# Side-chain requirements for a nanobody against a YkgJ family protein

A site built largely from loops poses a mixed chemical problem: a binder must cover exposed nonpolar side chains while finding partners for the backbone groups that it shields from water. Such a site was examined here on a YkgJ family cysteine cluster protein from Bacillota. No binding was measured, and every structure and outcome described is a computed prediction.

Target sequence: MGDLPCKGCKGLCCGPVPISERELRHIKKHIKKMPAKRRDSLKNQQRFLGTCIFFDEANDCCGIHPVRPAICRAFGHHQNLVCFRKPEAASAKTYYPDEKAVGTLSIDFTWKDFG

Starting nanobody (VHH): QVQLVESGGALVQPGGSLRLSCAASGFTENILLTRWYRQAPGKEREWVAAIASRGGRTTYEDSVKGRFTISRDDARNTVYLQMNSLKPEDTAVYYCAAWEPGYVGGSYPYLLALHWGQGTQVTVSS

Predicted structure:
Amino acid sequence: MGDLPCKGCKGLCCGPVPISERELRHIKKHIKKMPAKRRDSLKNQQRFLGTCIFFDEANDCCGIHPVRPAICRAFGHHQNLVCFRKPEAASAKTYYPDEKAVGTLSIDFTWKDFG
Amino acid sequence: QVQLVESGGALVQPGGSLRLSCAASGFTENILLTRWYRQAPGKEREWVAAIASRGGRTTYEDSVKGRFTISRDDARNTVYLQMNSLKPEDTAVYYCAAWEPGYVGGSYPYLLALHWGQGTQVTVSS
Repeated sequence: MGDLPCKGCKGLCCGPVPISERELRHIKKHIKKMPAKRRDSLKNQQRFLGTCIFFDEANDCCGIHPVRPAICRAFGHHQNLVCFRKPEAASAKTYYPDEKAVGTLSIDFTWKDFG
Repeated sequence: QVQLVESGGALVQPGGSLRLSCAASGFTENILLTRWYRQAPGKEREWVAAIASRGGRTTYEDSVKGRFTISRDDARNTVYLQMNSLKPEDTAVYYCAAWEPGYVGGSYPYLLALHWGQGTQVTVSS
């Protein structure tokens, strides 16, 4: 989503997010298709408490970028989802999710749930 | 709305100790996670320590492990950062932040906006 200043950020805003059942299925499918070396590298990174389990600290990016949850795609560009490193990127609009969540990524669903 | 106020920052000599406080008010029962961050002049803000609301799990940045302790007093809705063996490189503005669930159209949480305090200055100098 947009041109946020994520390099050097170390995932400070990349934390637990709600996901729908559809998003959970898409993430599971994506992880299964991921090369084993890439998956293990991402799985085994040491992350600060509350940082998303899929944040790639080696590359300062989302490790599941193609299948990011909708809230992550919207992040930084809505008044209720402000990036503290670039608050001016937020519009006056409020983000509302389209789908009902089934749980919170990185809290209810961890690497145990994705293999 | 959750509001956070940091306090306890001071000027202290190397090797000294300080305790920072992060007092929370508002709907504090919904806080999932409280973190301490710091920002030195001209540098990016960085993690320091975090404590989960349930289970009391804690995590520390490597450079502060063994010297800093994060704790919580639920009766006072306050999170503390005990800083021992302070070094000049610990000089920074220290911020606390709380993560709480947001709810839109359902019972399940969505990503919180971080609620930041105003910061408290810690200076470690001879």

Numbering is sequential along each chain and follows no antibody scheme. Each design was made from, and compared with, the running best.

## CDR3 and the CDR1 contact with the target backbone

Y108T/P109D/L111N, in CDR3, left predicted binding about the same and was not retained. Binder Tyr108 had rested on target Ala101 and Val102, and binder Leu111 on target Ile71 and Leu81. In a shifted pose, Thr108 only grazed the target, while Asp109 and Asn111 found no stable partners. New packing by binder Leu32 and Tyr103 may have compensated.

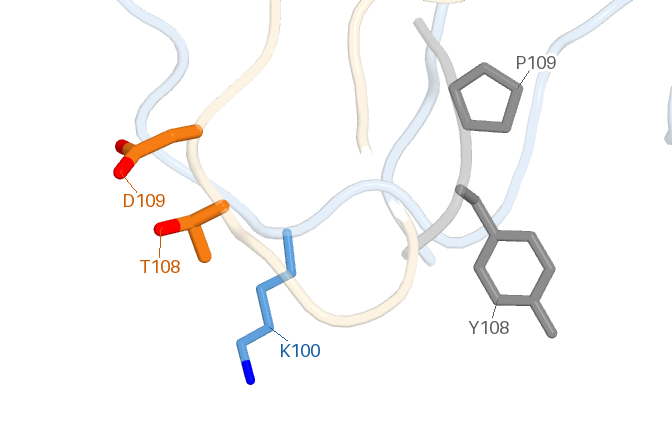
Y108T and P109D near target Lys100, with the old binder superposed on the new pose, old side chains in gray, new ones in orange and target residues in blue. These views use one predicted model apiece and draw its polar contacts as dashes; a bond that most other predictions lack is treated as absent in the text.

R35H/Y108L/P109K was predicted to bind worse and gave no reliable pose. Binder Arg35 had hydrogen-bonded to the backbone of target Leu49 and Gly50. Histidine probably lacked the reach to do so, although the accompanying edits may also have contributed.

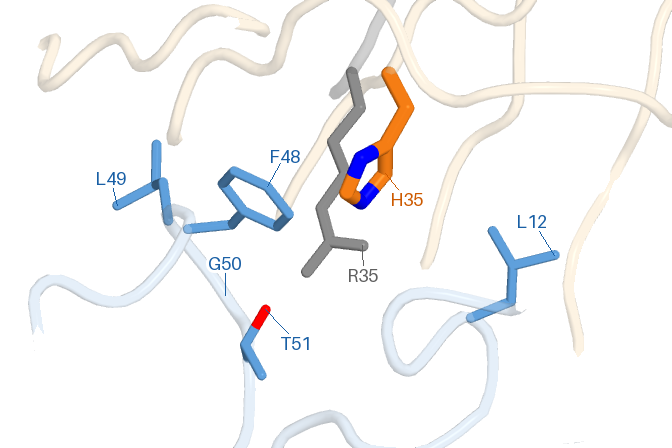
R35H beside target Leu12 and Phe48 to Thr51.

R35L alone was disfavored by the calculation, and the binder could not be placed with confidence. Leucine has no side-chain donors for backbone carbonyls, which suggested that the arginine's hydrogen bonds helped position the nanobody.

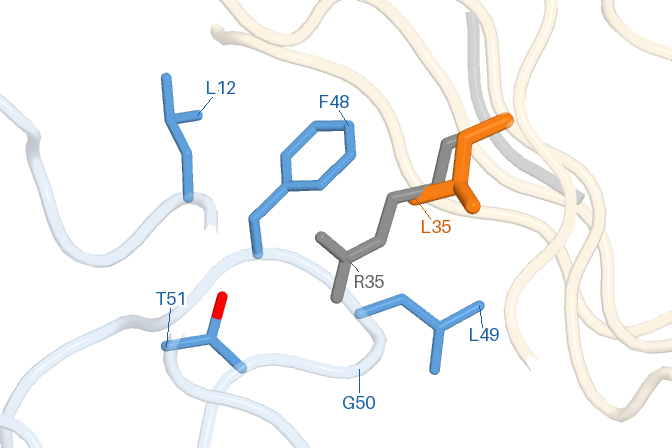
R35L, superposed on the earlier pose, with target Leu12, Leu49 and Gly50.

## CDR2 and the CDR3 face around target Pro18 and Pro97

P101L was predicted to improve binding and became the running best. Binder Pro101 had made no lasting contact, whereas leucine reached target Pro18 and Thr104, plausibly covering more nonpolar surface. Binder Arg35 and Trp99 also gained hydrogen bonds to the backbone of target Leu12 and Pro16, respectively, while binder Leu111 moved from target Ile71 and Leu81 to Tyr96.

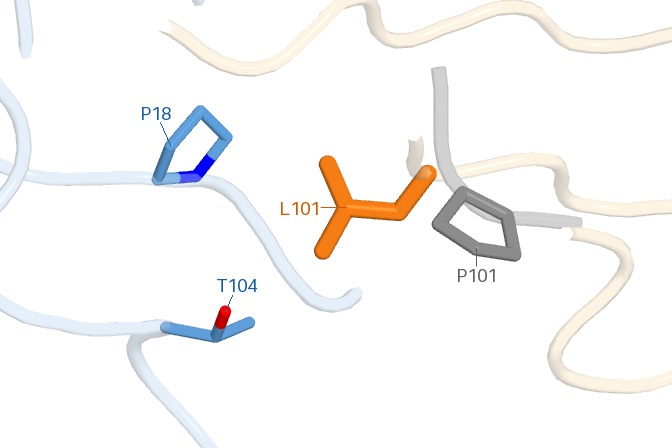
P101L with target Pro18 and Thr104.

With A52M/W99L/V104W, predicted affinity decreased sharply and no dependable pose remained. Binder Trp99 had lain against target Cys13, Gly15 and Pro16, whereas binder Ala52 and Val104 had made little or no contact. Loss of the broad indole and its hydrogen bond was one plausible cause, and crowding by the two enlarged side chains another.

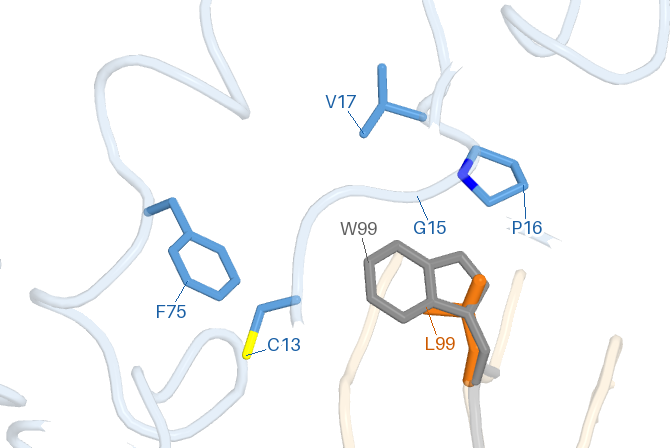
W99L among target Cys13, Gly15, Pro16 and Phe75.

I51E/P109R/L111N was favored by the calculation and carried forward. Binder Arg109 lay along target Pro97, Glu99 and Lys100, where proline had made no persistent contact. Binder Asn111 kept the contact with target Tyr96, added Pro97 and hydrogen-bonded to the Tyr95 backbone. Polar side chains seemed suited to this loop, but L111N had found no partner in the first design, so its role apparently depended on context. Binder position 51 remained at the fringe of target Leu49.

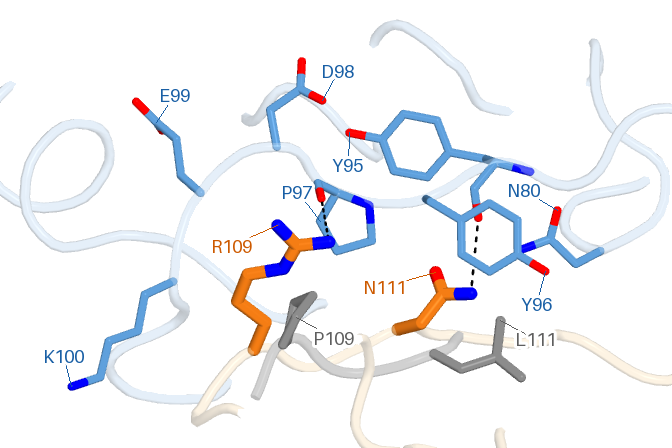
L111N and P109R with target Asn80 and Tyr95 to Lys100.

Y108D/Y110I/A113S was predicted to bind better and became the running best. The contacts did not explain the gain. Binder Tyr108 had packed against target Lys100, and binder Tyr110 against target Pro18 and Ala101, yet their replacements made only glancing contacts. Binder position 113 brushed target Asn80 before and after.

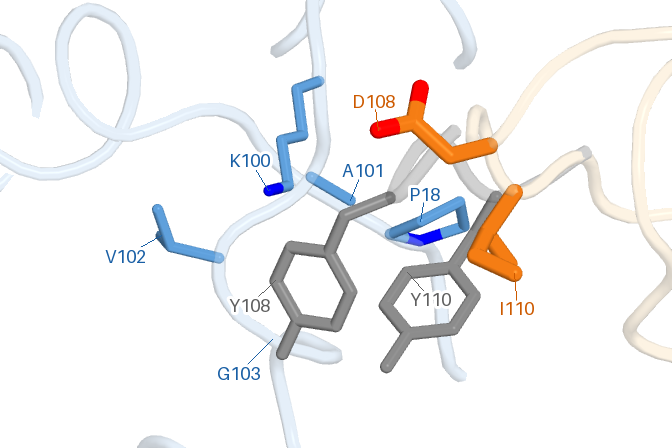
Y110I and Y108D near target Pro18, Lys100 and Ala101.

E51I, a reversion, was expected to hurt binding, so glutamate stayed. Both residues only skimmed target Leu49, but the reversion removed other contacts, including a salt bridge from binder Arg54 to target Asp108 and the packing of binder Ala52 on target Leu49. Glu51 may therefore have acted indirectly, through the shape of CDR2.

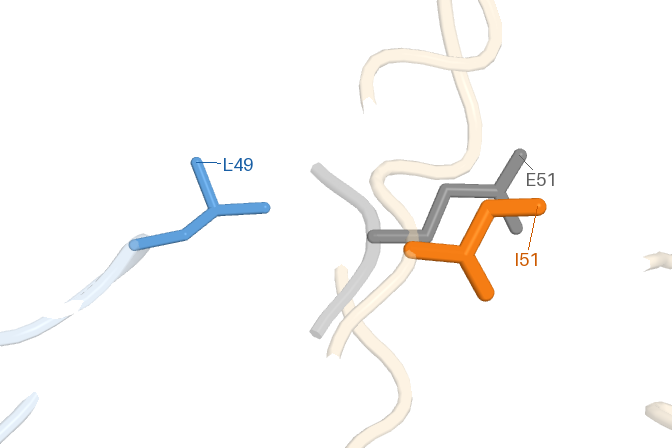
E51I beside target Leu49.

## CDR1 and CDR3 around target Pro16 and Gly50

L32W/L33W/R35I was strongly disfavored and yielded no credible pose. Binder Leu32 had covered target Pro16 and Ile107, binder Leu33 had met target Gly50, and binder Arg35 had hydrogen-bonded to target Thr51 and the backbone of Leu12 and Leu49. The result agreed with the earlier arginine replacements, although two bulky tryptophans may have added strain.

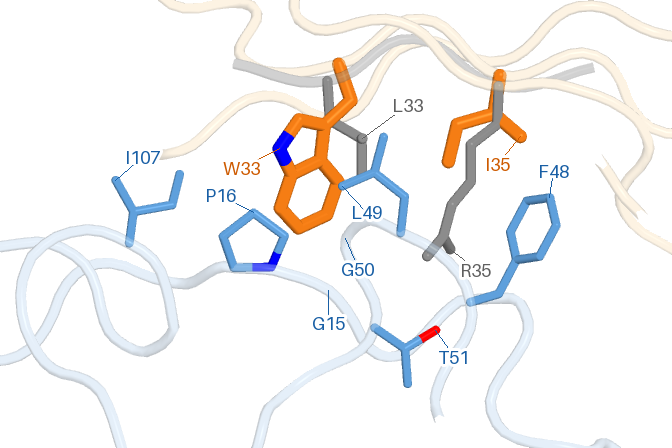
R35I and L33W, superposed on the earlier pose, with target Pro16, Leu49, Gly50 and Ile107.

L112S was predicted to impair binding. Binder Leu112 had nestled against target Val17, Pro18 and Ile71, with its backbone hydrogen-bonded to target Asn80. Serine instead bonded to the backbone of target Pro16, apparently too little to repay the lost hydrophobic packing.

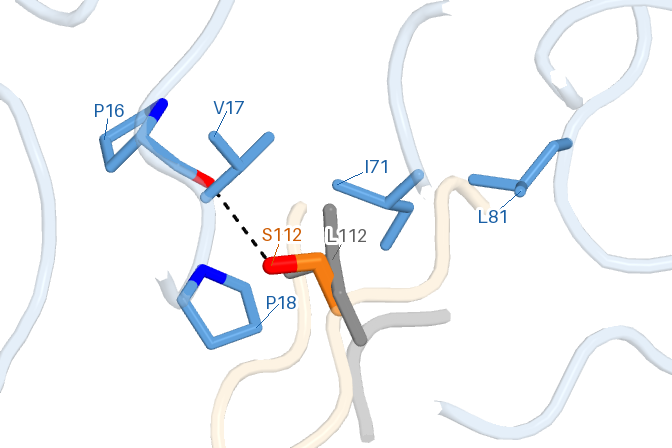
L112S among target Pro16, Val17, Pro18 and Ile71.

L33D greatly decreased predicted affinity and left the pose uncertain. Binder Leu33 had rested on target Gly50, which offers no side chain to balance a charge. A carboxylate there would probably have shed water without gaining a partner.

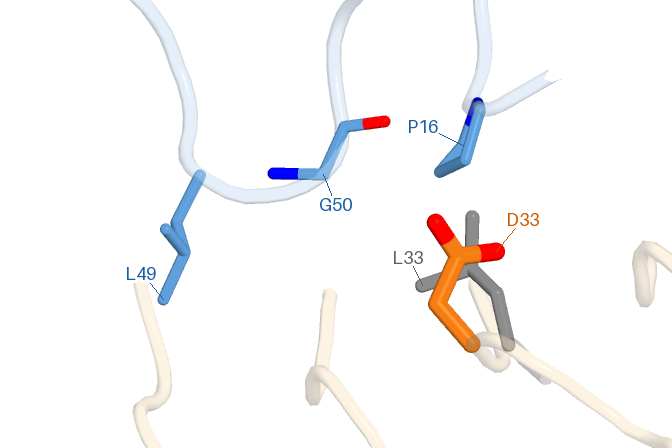
L33D with target Pro16, Leu49 and Gly50.

A50W/W99S/V104I was predicted to bind far worse, again without a trustworthy pose. Binder Ala50 had fitted against target Phe48 and Leu49, binder Trp99 against target Cys13 and Pro16, and binder Val104 against target Tyr96 and Pro97. Both designs that replaced Trp99 thus fared badly, but neither isolated that edit, and tryptophan may have been too large for position 50.

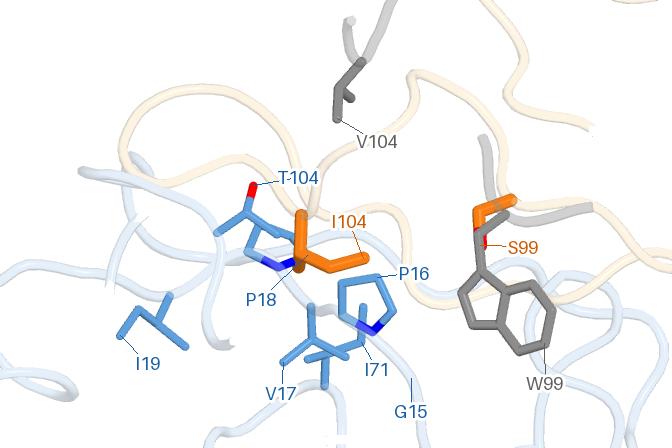
V104I and W99S, superposed on the earlier pose, with target Gly15 to Ile19, Ile71 and Thr104.

## The target loops bearing Leu49 and Asn80

L32Y/R57W/L114Y was expected to hurt binding severely. Binder Tyr114 preserved the leucine's contacts with target Cys13, Phe75 and Asn80 and added a hydrogen bond to the Leu12 backbone. However, binder Tyr32 lost the packing on target Pro16 and Ile107, and binder position 57 moved from target Leu49 to Ile107. Binder Arg35 also released target Leu49, Gly50 and Thr51, suggesting that the larger rings together displaced it.

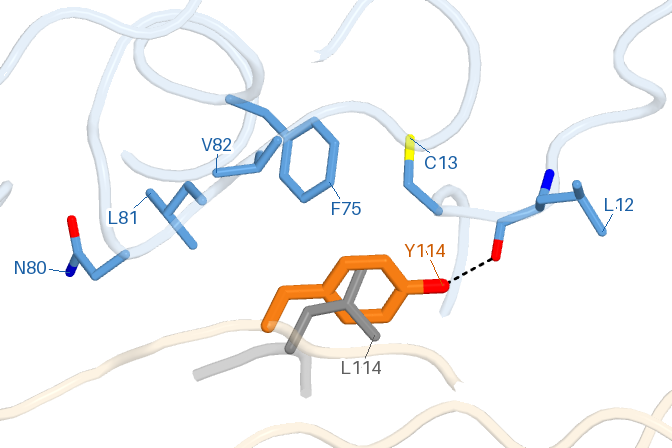
L114Y among target Leu12, Cys13, Phe75 and Asn80.

L32N/T59S/R109G was disfavored by the calculation. Binder Ser59 retained the contacts with target Phe48 and Leu49, but binder Asn32 disengaged, and binder Gly109 lacked the arginine's hydrogen bond to the target Asp98 backbone and its contact with Glu99. These losses were the likelier causes, though the edits were not separated.

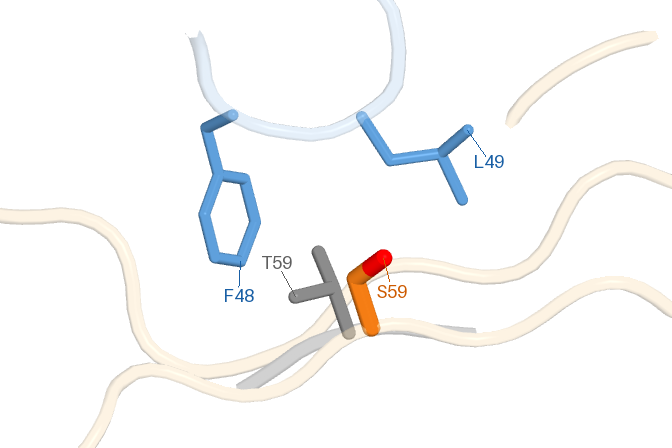
T59S beside target Phe48 and Leu49.

T59L caused a large decrease in predicted affinity. Binder Thr59 had touched both target Phe48 and Leu49, whereas leucine met only Phe48, and binder Arg35 again lost its hold on target Leu49 to Thr51. The longer side chain may have wedged this loop away from the nanobody.

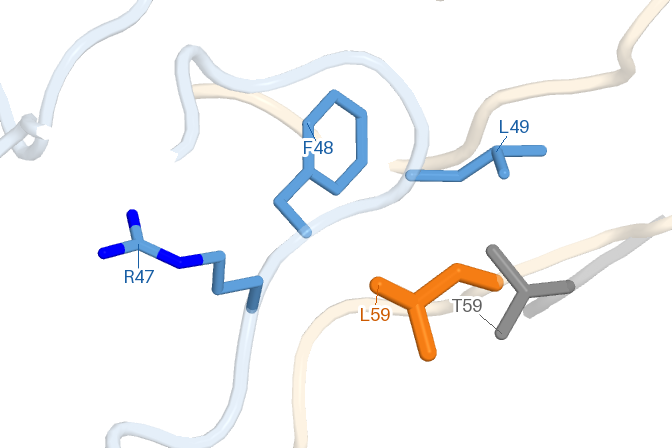
T59L with target Arg47, Phe48 and Leu49.

T58M left predicted binding essentially unchanged and was not kept. Threonine and methionine alike made only marginal contact with target Leu49, consistent with a peripheral position.

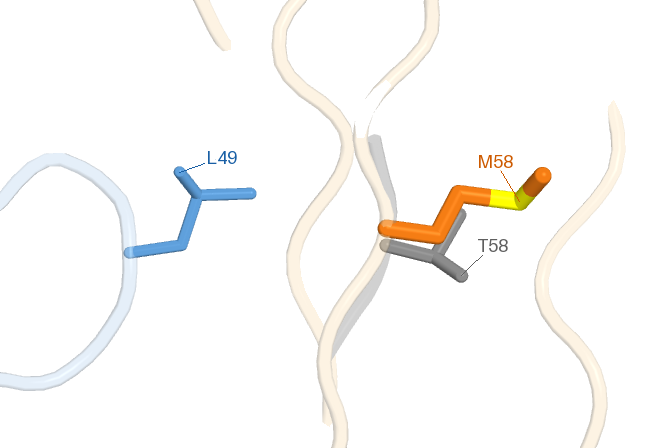
T58M near target Leu49.

## The interface as a whole

The best design carried I51E/P101L/Y108D/P109R/Y110I/L111N/A113S. It was predicted to bind far better than the starting nanobody, with moderate confidence in the modelled interface.

Final sequence: QVQLVESGGALVQPGGSLRLSCAASGFTENILLTRWYRQAPGKEREWVAAEASRGGRTTYEDSVKGRFTISRDDARNTVYLQMNSLKPEDTAVYYCAAWELGYVGGSDRINLSLHWGQGTQVTVSS

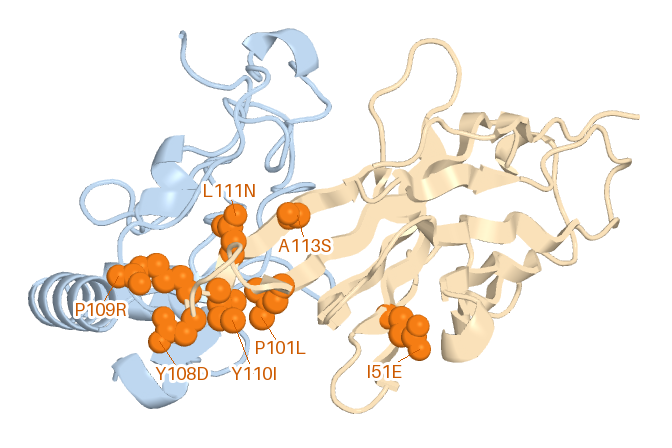
The final complex, with the target in pale blue, the binder in pale orange and side chains that differ from the start as orange spheres.

The predictions favored a binder that combined fitted nonpolar packing with hydrogen bonds to the target backbone. Single edits supported a long hydrogen-bond donor at binder position 35 (arginine), a compact side chain at 59 (threonine), leucines at 33, 101 and 112, and, probably indirectly, glutamate at 51. Combined edits gave weaker support to nonpolar Leu32, small Ala50, aromatic Trp99 and polar Arg109 and Asn111. The binder framework contributed untested contacts, including Tyr37 and Trp47 on target Leu12, Trp116 on target Phe84, and a salt bridge from Glu44 to target Arg85.

The calculations argued against shortening binder Arg35, placing a negative charge against target Gly50, trading the packing of binder Leu112 for a small polar group, or adding bulk at binder position 59, where the nanobody met target Phe48 and Leu49.